# Shaping an antibody interface for ThiS

How can an antibody grip a site that combines hydrophobic side chains, scattered charges and a glycine tail offering little but backbone? That is the problem posed by the sulfur carrier protein ThiS from Bacillota. All structures and binding effects described here are computed, not measured.

Target sequence: MIVNGKEKKQETPISLTEFLTREGYDGQRVAVEKNGEIIPRAKHPDIQLSDIDTLEIVHFVGGG

Starting antibody Fv: VH: QVQLVQSGAEVKKPGASVKVSCKASGYTFTDYNIHWVRQAPGQGLEWMGWIRTNNGETNYAQKVQGRVTMTADTSTSTAYMDLRSLRSDDTAVYYCAREGLAEPEAVWGQGTTVTVSS VL: DIVMTQTPLSLSVTPGQPASISCKSSQSLELFRGLYLLYWYLQKPGQPPQLLIYEASKRASGVPDRFSGSGSGTDFTLKISRVEAEDVGIYYCMQLVQQPLTFGQGTKVEIK

Predicted starting complex, target first:
């Protein structure tokens, strides 16, 4: 898996919410783009990540 | 369908307060912030602030800081904007709006006219 | 705060002619590479604002294809290829990249 341009191995599926918590992000204060598409905050718990995914994560405190 | 329905028009005297309600339906209320935007007669849109409906966190525009309180009642899916110490230049239409990333539809309430006159 | 500057502030357009509105921001509106949180609204008389363009160039559902948005960075344009009577109102640009949410001053479009 690529996160902000850096390789991060993900051997088992994980939800986006769990990943953000594990990596020390405040999910309420970030915007996430998975494979070129913005993931709304309301959908974070429903999104599964795998080792083939590419994430961009930025600090962002606007709407959900 | 997603809707924001606001309370009715208000006429107030200077120094009074007004509390405008914004009832949400058709979506999970706690998933999105609610913004308040006002428009004085013949003027542009002015952002007043937002409330994060899942935890009550707020951010207010500097111009209204200290006079405004925004709240959210998750049990009724209703946001409120309370503006105190009203002046004549607070006369405006007040809108609530839901916004979110990757949403192609911004949803706005119908507006609430607040008139402040002696 | 991000300052949004619209030009012109008023347009008087012959029916069927094109119109163009500029919006300039005091800093970049890029959230992710190639993605700009710049929005265009039309407010018709007596109505709340309605979304025309999101993410600088994407038309909202039900918006006619005579409306197009373009631009990047700090410089954005709304074009109406042929202005119709129903297009009369005040056009606002808005940024959503950074709190607080900010609007341009508005551009009033009239038919002459």
């Amino acid at each position: 898996m690529i996160v902000n341009g850096k390789e991060k191995k993900q051997e088992t599926p994980i939800s986006l919410t769990e990943f953000l918590t594990r990596e020390g992000y405040d999910g309420q204060r970030v915007a996430v783009e998975k494979n070129g598409e913005i993931i709304p905050r309301a959908k974070h718990p429903d999104i599964q990540l795998s080792d083939i995914d590419t994430l961009e994560i930025v600090h962002f405190v606007g709407g959900g | 369908q997603v809707q924001l329905v606001q309370s009715g028009a208000e006429v107030k005297k200077p120094g009074a307060s007004v509390k405008v309600s914004c009832k949400a339906s058709g979506y999970t209320f706690t998933d999105y912030n609610i913004h308040w935007v006002r428009q004085a007669p013949g003027q542009g849109l002015e952002w007043m602030g937002w409330i994060r409906t899942n935890n009550g966190e707020t951010n207010y525009a500097q111009k209204v800081q200290g006079r405004v309180t925004m709240t959210a009642d998750t049990s009724t899916s209703t946001a409120y904007m309370d503006l105190r110490s009203l002046r004549s230049d607070d006369t405006a239409v007040y809108y609530c709006a839901r916004e979110g990333l990757a949403e192609p539809e911004a949803v706005w309430g119908q507006g609430t006219t607040v008139t402040v006159s002696s | 705060d991000i300052v949004m500057t619209q030009t012109p502030l008023s347009l008087s357009v012959t029916p069927g002619q094109p119109a163009s509105i500029s919006c300039k921001s005091s800093q970049s509106l890029e959230l992710f590479r190639g993605l700009y949180l710049l929005y265009w609204y039309l407010q018709k008389p007596g109505q709340p604002p309605q979304l025309l363009i999101y993410e600088a160039s994407k038309r909202a559902s039900g918006v006619p294809d005579r409306f197009s948005g373009s631009g990047s960075g700090t410089d954005f344009t709304l074009k109406i290829s042929r202005v119709e009577a129903e297009d009369v109102g005040i056009y606002y640009c808005m940024q959503l990249v950074q709190q607080p949410l900010t609007f341009g001053q508005g551009t009033k479009v009239e038919i002459k």

HC and LC mark the binder's heavy and light chains, each numbered sequentially. Every variant is compared with its parent, the best design so far.

## 1. LC L96M

Is the LC L96M variant at least as good as the parent?

Result: Yes, it is predicted to surpass it by far, and it becomes the parent. In CDR-L3, leucine only grazes target F60, whereas methionine lies against target G63 and forms a backbone-to-backbone hydrogen bond with it. The new side chain probably helps loop and tail settle together.

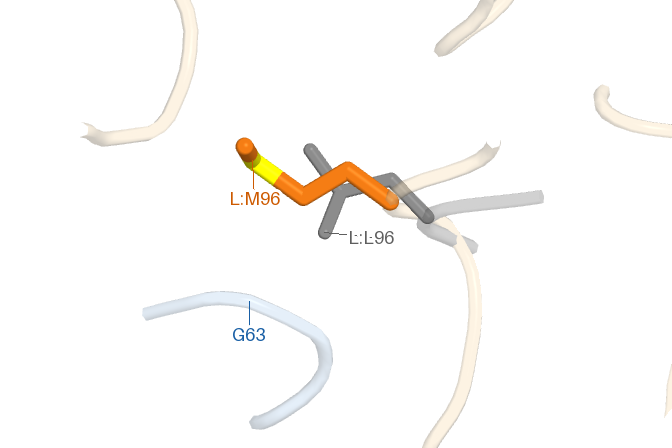
LC L96M beside target G63, with the old side chain gray, the new one orange and the target blue. Only one of the repeated predictions is pictured each time, with dashes for its possible hydrogen bonds; the text counts only contacts that most of the models share.

## 2. LC V97L

Is LC V97L worth pursuing for binding?

Result: Yes, predicted binding improves, and the substitution is carried forward. Valine and leucine at this CDR-L3 position both merely brush target F60 and G62, so the contacts do not explain the gain.

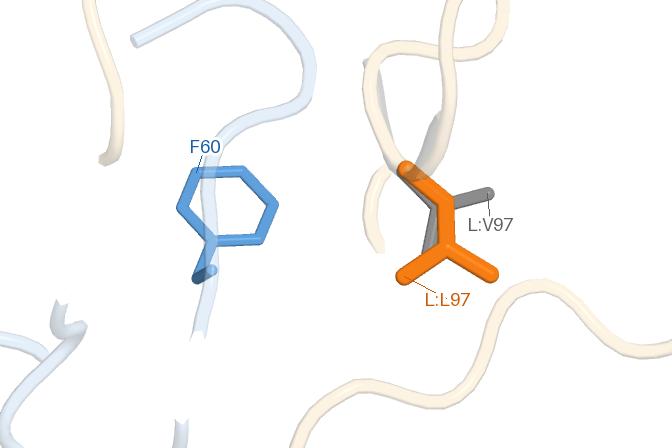
LC V97L beside target F60.

## 3. HC E103F

Does the HC E103F variant bind less well than the parent?

Result: Yes, it is predicted to bind far less well, so the parent stays. The CDR-H3 glutamate rests against target P40; with phenylalanine, the complex cannot be modelled reliably. A bulky, uncharged ring may fit poorly here.

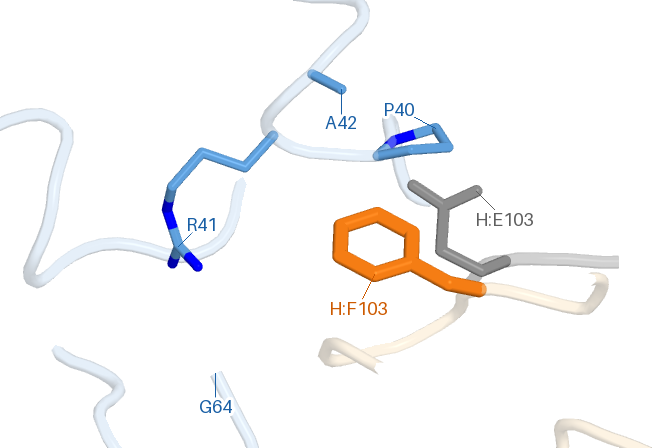
HC E103F overlaid on the parent's pose, with target P40, R41, A42 and G64.

## 4. HC L101Y

Does HC L101Y do anything to binding at all?

Result: Not really; it is predicted to be neutral and is not kept. Leucine in CDR-H3 contacts target A31, I38 and F60. Tyrosine retains these and reaches target R41 and G64, but the wider footprint brings no clear benefit.

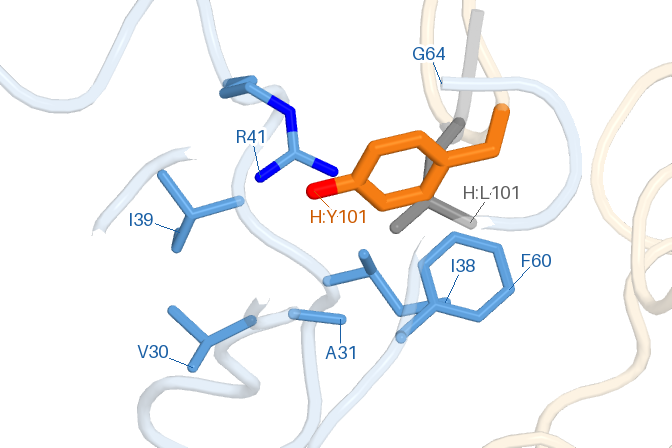
HC L101Y among target A31, I38, R41, F60 and G64.

## 5. LC Q98Y

Is LC Q98Y bad news for binding?

Result: No, the prediction is neither good nor bad, and the parent stays. The CDR-L3 glutamine skims target G62, while tyrosine finds no lasting partner, although neighbouring LC L97 now meets target F60. The substituted position appears peripheral.

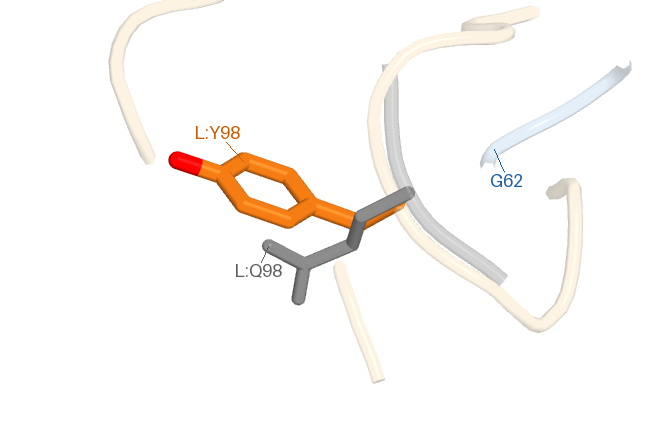
LC Q98Y near target G62.

## 6. HC R52F + LC R33Y

Does HC R52F + LC R33Y at least match the parent?

Result: No, it is predicted to fall far short and is set aside. In the parent, HC R52 of CDR-H2 hydrogen-bonds to target Q28, including its backbone, despite the nearby positive charges of target R29 and R41. LC R33 of CDR-L1 just reaches target E33. The variant has no trustworthy pose. Losing arginine's polar interactions may matter, but neither substitution can be singled out.

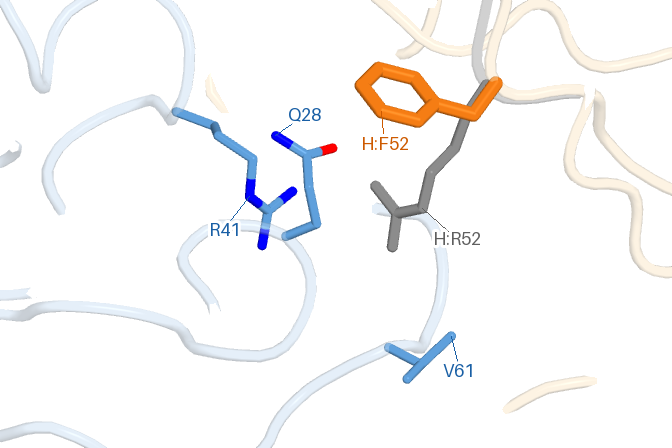
HC R52F overlaid on the parent's pose, with target Q28, R41 and V61.

## 7. HC A102G + LC Q99T

Is HC A102G + LC Q99T worth taking further?

Result: Yes, it is predicted to bind better and becomes the parent. Removing alanine's methyl group in CDR-H3 loosens contact with target I38 and P40. In CDR-L3, threonine stays against target G62 but lacks glutamine's hydrogen bond to that backbone. LC L35 also loses contact with target E33. These losses do not explain the improvement, which belongs to the pair.

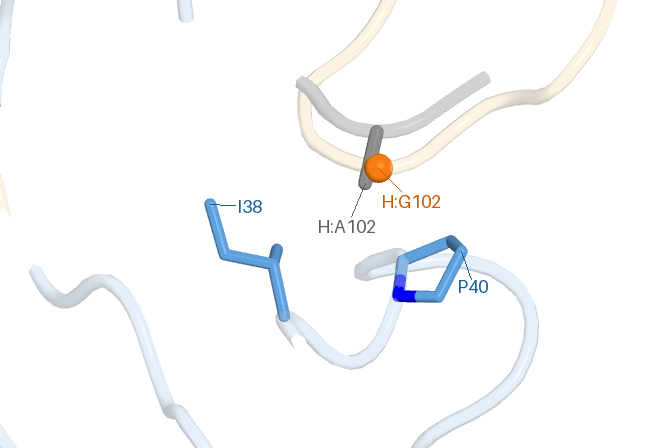
HC A102G beside target I38 and P40.

## 8. LC L37M + LC L97H

Does LC L37M + LC L97H bind more weakly than the parent?

Result: Yes, modelled binding is weaker, and neither substitution is kept. In CDR-L1, methionine trades leucine's contact with target F60 for I38, while the CDR-L3 histidine remains as marginal to target F60 and G62 as leucine. LC L35 regains target E33, but HC W50 loses target G63. A looser hold on the target's tail may be the cost.

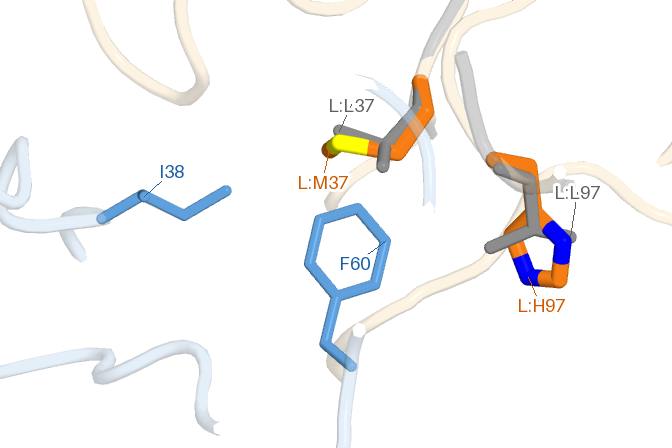
LC L37M + LC L97H with target I38 and F60.

## 9. LC L31D + LC L97F

Does LC L31D + LC L97F affect binding at all?

Result: Yes, it greatly weakens predicted binding, so the parent stays. LC L31 in CDR-L1 covers target V58 and F60, whereas LC L97 hardly engages the target. No reliable arrangement emerges for the variant. Burying aspartate's charge against hydrophobic residues is a plausible penalty, though phenylalanine's bulk may contribute.

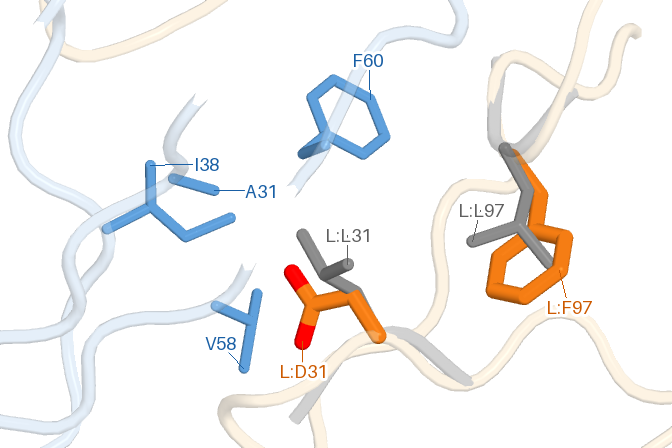
LC L31D + LC L97F overlaid on the parent's pose, with target A31, I38, V58 and F60.

## 10. LC F32L

Does LC F32L spell trouble for binding?

Result: Yes, binding is expected to weaken, and phenylalanine stays. Its ring extends from CDR-L1 across target A31, V32, E33, I38, E56 and V58, mostly strand residues. Leucine retains only E33, E56 and V58 of that patch. Hydrophobicity alone seems insufficient without the ring's broad, flat surface.

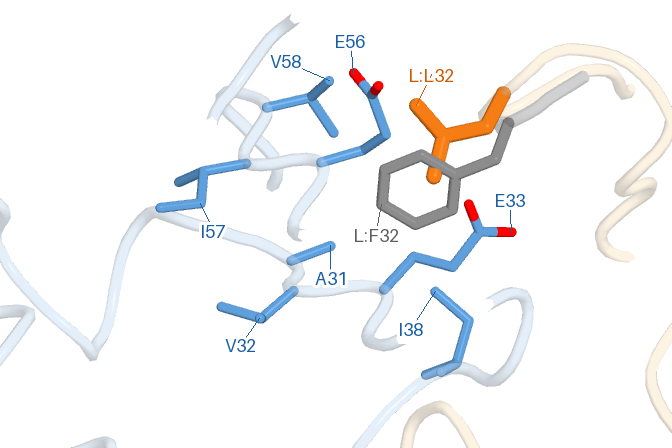
LC F32L with target A31, V32, E33, I38, E56 and V58.

## 11. LC F32I + LC L101N

Does LC F32I + LC L101N clear the bar set by the parent?

Result: No, its predicted binding falls short, and it is dropped. Isoleucine gives up the ring's contacts with target A31, V32 and I38. In CDR-L3, asparagine keeps leucine's contact with target G63 and adds a hydrogen bond to its backbone. LC M96 gains target G64, while HC H35 loses packing against G63. Any benefit at the tail is apparently outweighed.

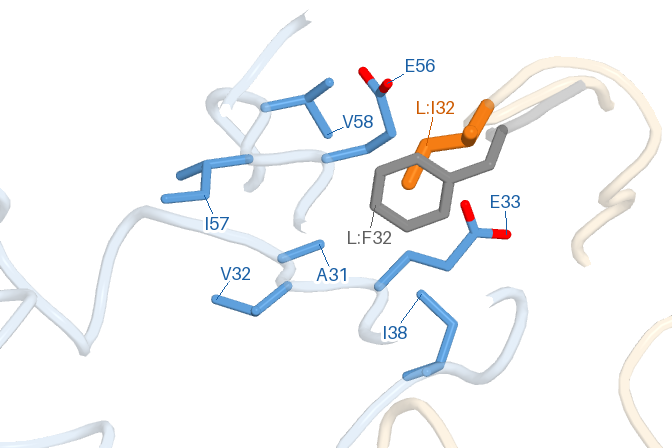
LC F32I with target A31, V32, E33, I38, E56 and V58.

## 12. HC Y32R

Is HC Y32R worth pursuing?

Result: Not for binding, which is predicted to be about the same; the parent stays. Either CDR-H1 side chain leans on target A42. Arginine also brings positive charge near target K43, without an evident net penalty.

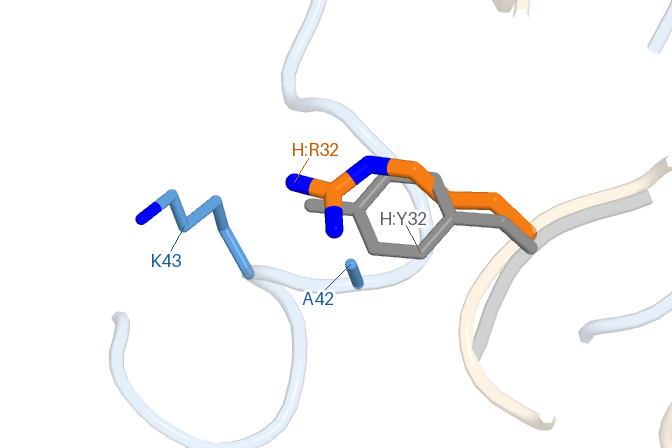
HC Y32R beside target A42 and K43.

## 13. HC L101M

Does the HC L101M variant hold the target less well than the parent?

Result: Yes, computed binding is weaker, so leucine stays. Methionine keeps target A31, I38 and F60 and adds R41 and G64, just as the neutral tyrosine does. Here, however, HC W50 loses target G63 and LC L31 loses target V58. These indirect losses may account for the difference.

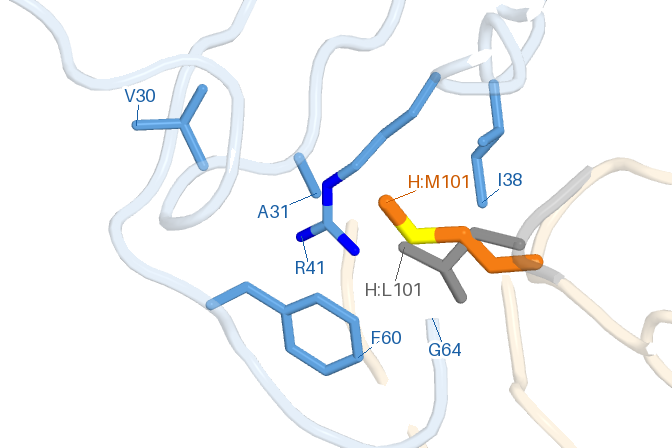
HC L101M among target A31, I38, R41, F60 and G64.

## 14. HC L101F + LC F32I

Does HC L101F + LC F32I make any difference to binding?

Result: Yes, predicted binding is much weaker, and the pair is dropped. The new CDR-H3 ring adds target R41 and G64 to leucine's contacts, while isoleucine again loses target A31, V32 and I38. A ring on HC apparently cannot replace the one removed from LC, and it may carry a cost of its own.

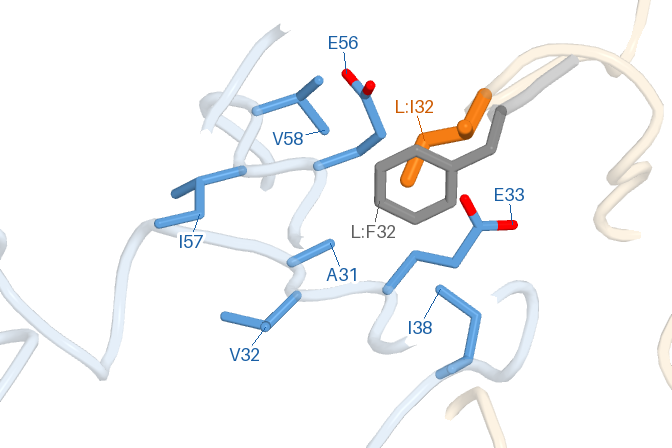
LC F32I with target A31, V32, E33, I38, E56 and V58.

## 15. LC L31R + LC L35Y

Is LC L31R + LC L35Y bad news for binding?

Result: Yes, the prediction is far worse, and the parent stays. In CDR-L1, LC L31 sits against target V58 and F60, and LC L35 against target I38. The variant cannot be placed with confidence. Together with variant 9, this suggests that LC position 31 tolerates neither charge, although neither is tested alone.

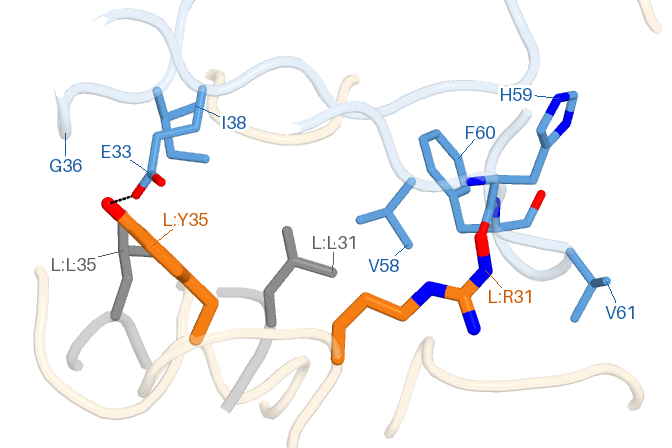
LC L31R + LC L35Y overlaid on the parent's pose, with target E33, I38, V58 and F60.

## 16. HC R52F + LC L35F

Does HC R52F + LC L35F measure up to the parent?

Result: No, it falls short in predicted binding and is not kept. HC F52 still touches target Q28 but cannot supply arginine's hydrogen bond to its backbone. LC F35 keeps target I38 and adds E33. Elsewhere, HC L101 gains a backbone hydrogen bond with target G64, and HC W50 loses target G63. The losses seem to outweigh both the gains and any relief of repulsion from target R29 and R41.

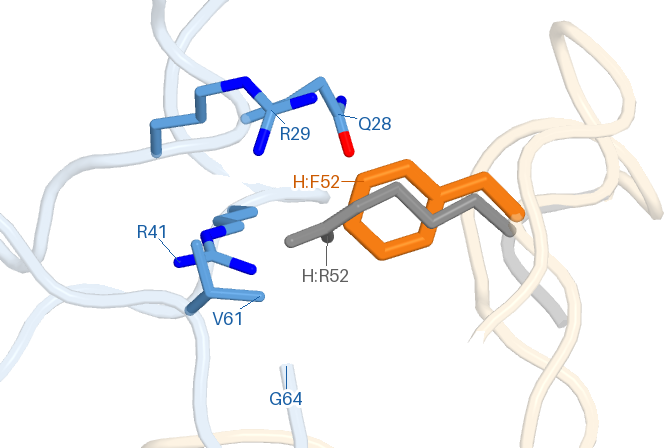
HC R52F with target Q28, R29, R41, V61 and G64.

## 17. HC E103D + LC F32I

Is HC E103D + LC F32I worth following up?

Result: No, it is predicted to bind worse, and the parent stays. The shorter aspartate preserves the charge but scarcely reaches target P40, and isoleucine again covers only target E33, E56 and V58. Either loss of contact could contribute.

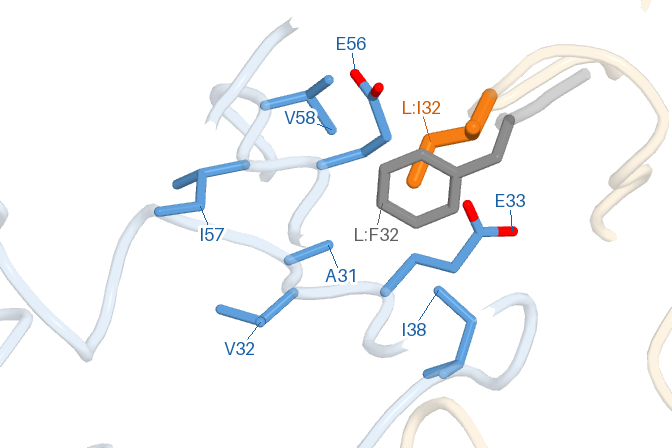
LC F32I with target A31, V32, E33, I38, E56 and V58.

## The resulting design

The best design is variant 7, carrying LC L96M + LC V97L + LC Q99T + HC A102G. It is predicted to bind far better than the start, with a confidently modelled interface.

Final sequence: VH: QVQLVQSGAEVKKPGASVKVSCKASGYTFTDYNIHWVRQAPGQGLEWMGWIRTNNGETNYAQKVQGRVTMTADTSTSTAYMDLRSLRSDDTAVYYCAREGLGEPEAVWGQGTTVTVSS VL: DIVMTQTPLSLSVTPGQPASISCKSSQSLELFRGLYLLYWYLQKPGQPPQLLIYEASKRASGVPDRFSGSGSGTDFTLKISRVEAEDVGIYYCMQMLQTPLTFGQGTKVEIK

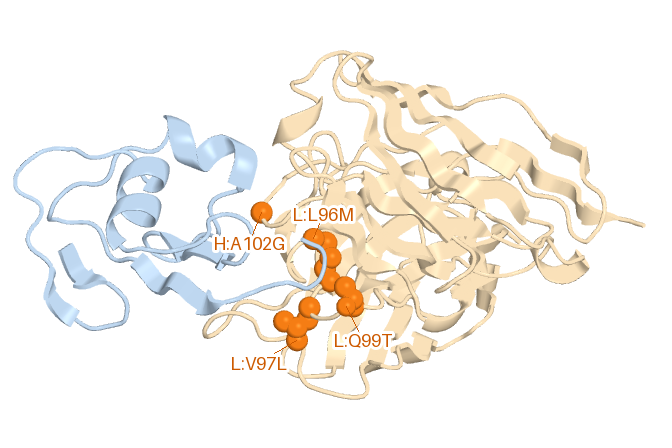
The final complex, with ThiS pale blue, the binder pale orange and side chains that differ from the start as orange spheres.

## What ThiS asks of a binder

The predictions favor hydrophobic cover over target A31, I38, V58 and F60. This comes from a ring at LC F32 and leucines at LC positions 31, 35 and 37 and at HC position 101, where tyrosine is tolerated.

At the glycine tail, they favor close packing and hydrogen bonds to the backbone: LC M96 and HC H35 bond to target G63, and HC W50 to G62. On the polar flank, HC R52 donates a hydrogen bond to target Q28, HC E57 forms a salt bridge with target R29, and HC E103 rests on target P40. LC L97 and the pairing of HC G102 with LC T99 are also favored, for reasons the contacts leave open.

The predictions argue against smaller aliphatic residues at LC position 32, methionine at HC position 101 and phenylalanine at HC position 103. Less directly, paired substitutions warn against charge at LC position 31 and phenylalanine at HC position 52.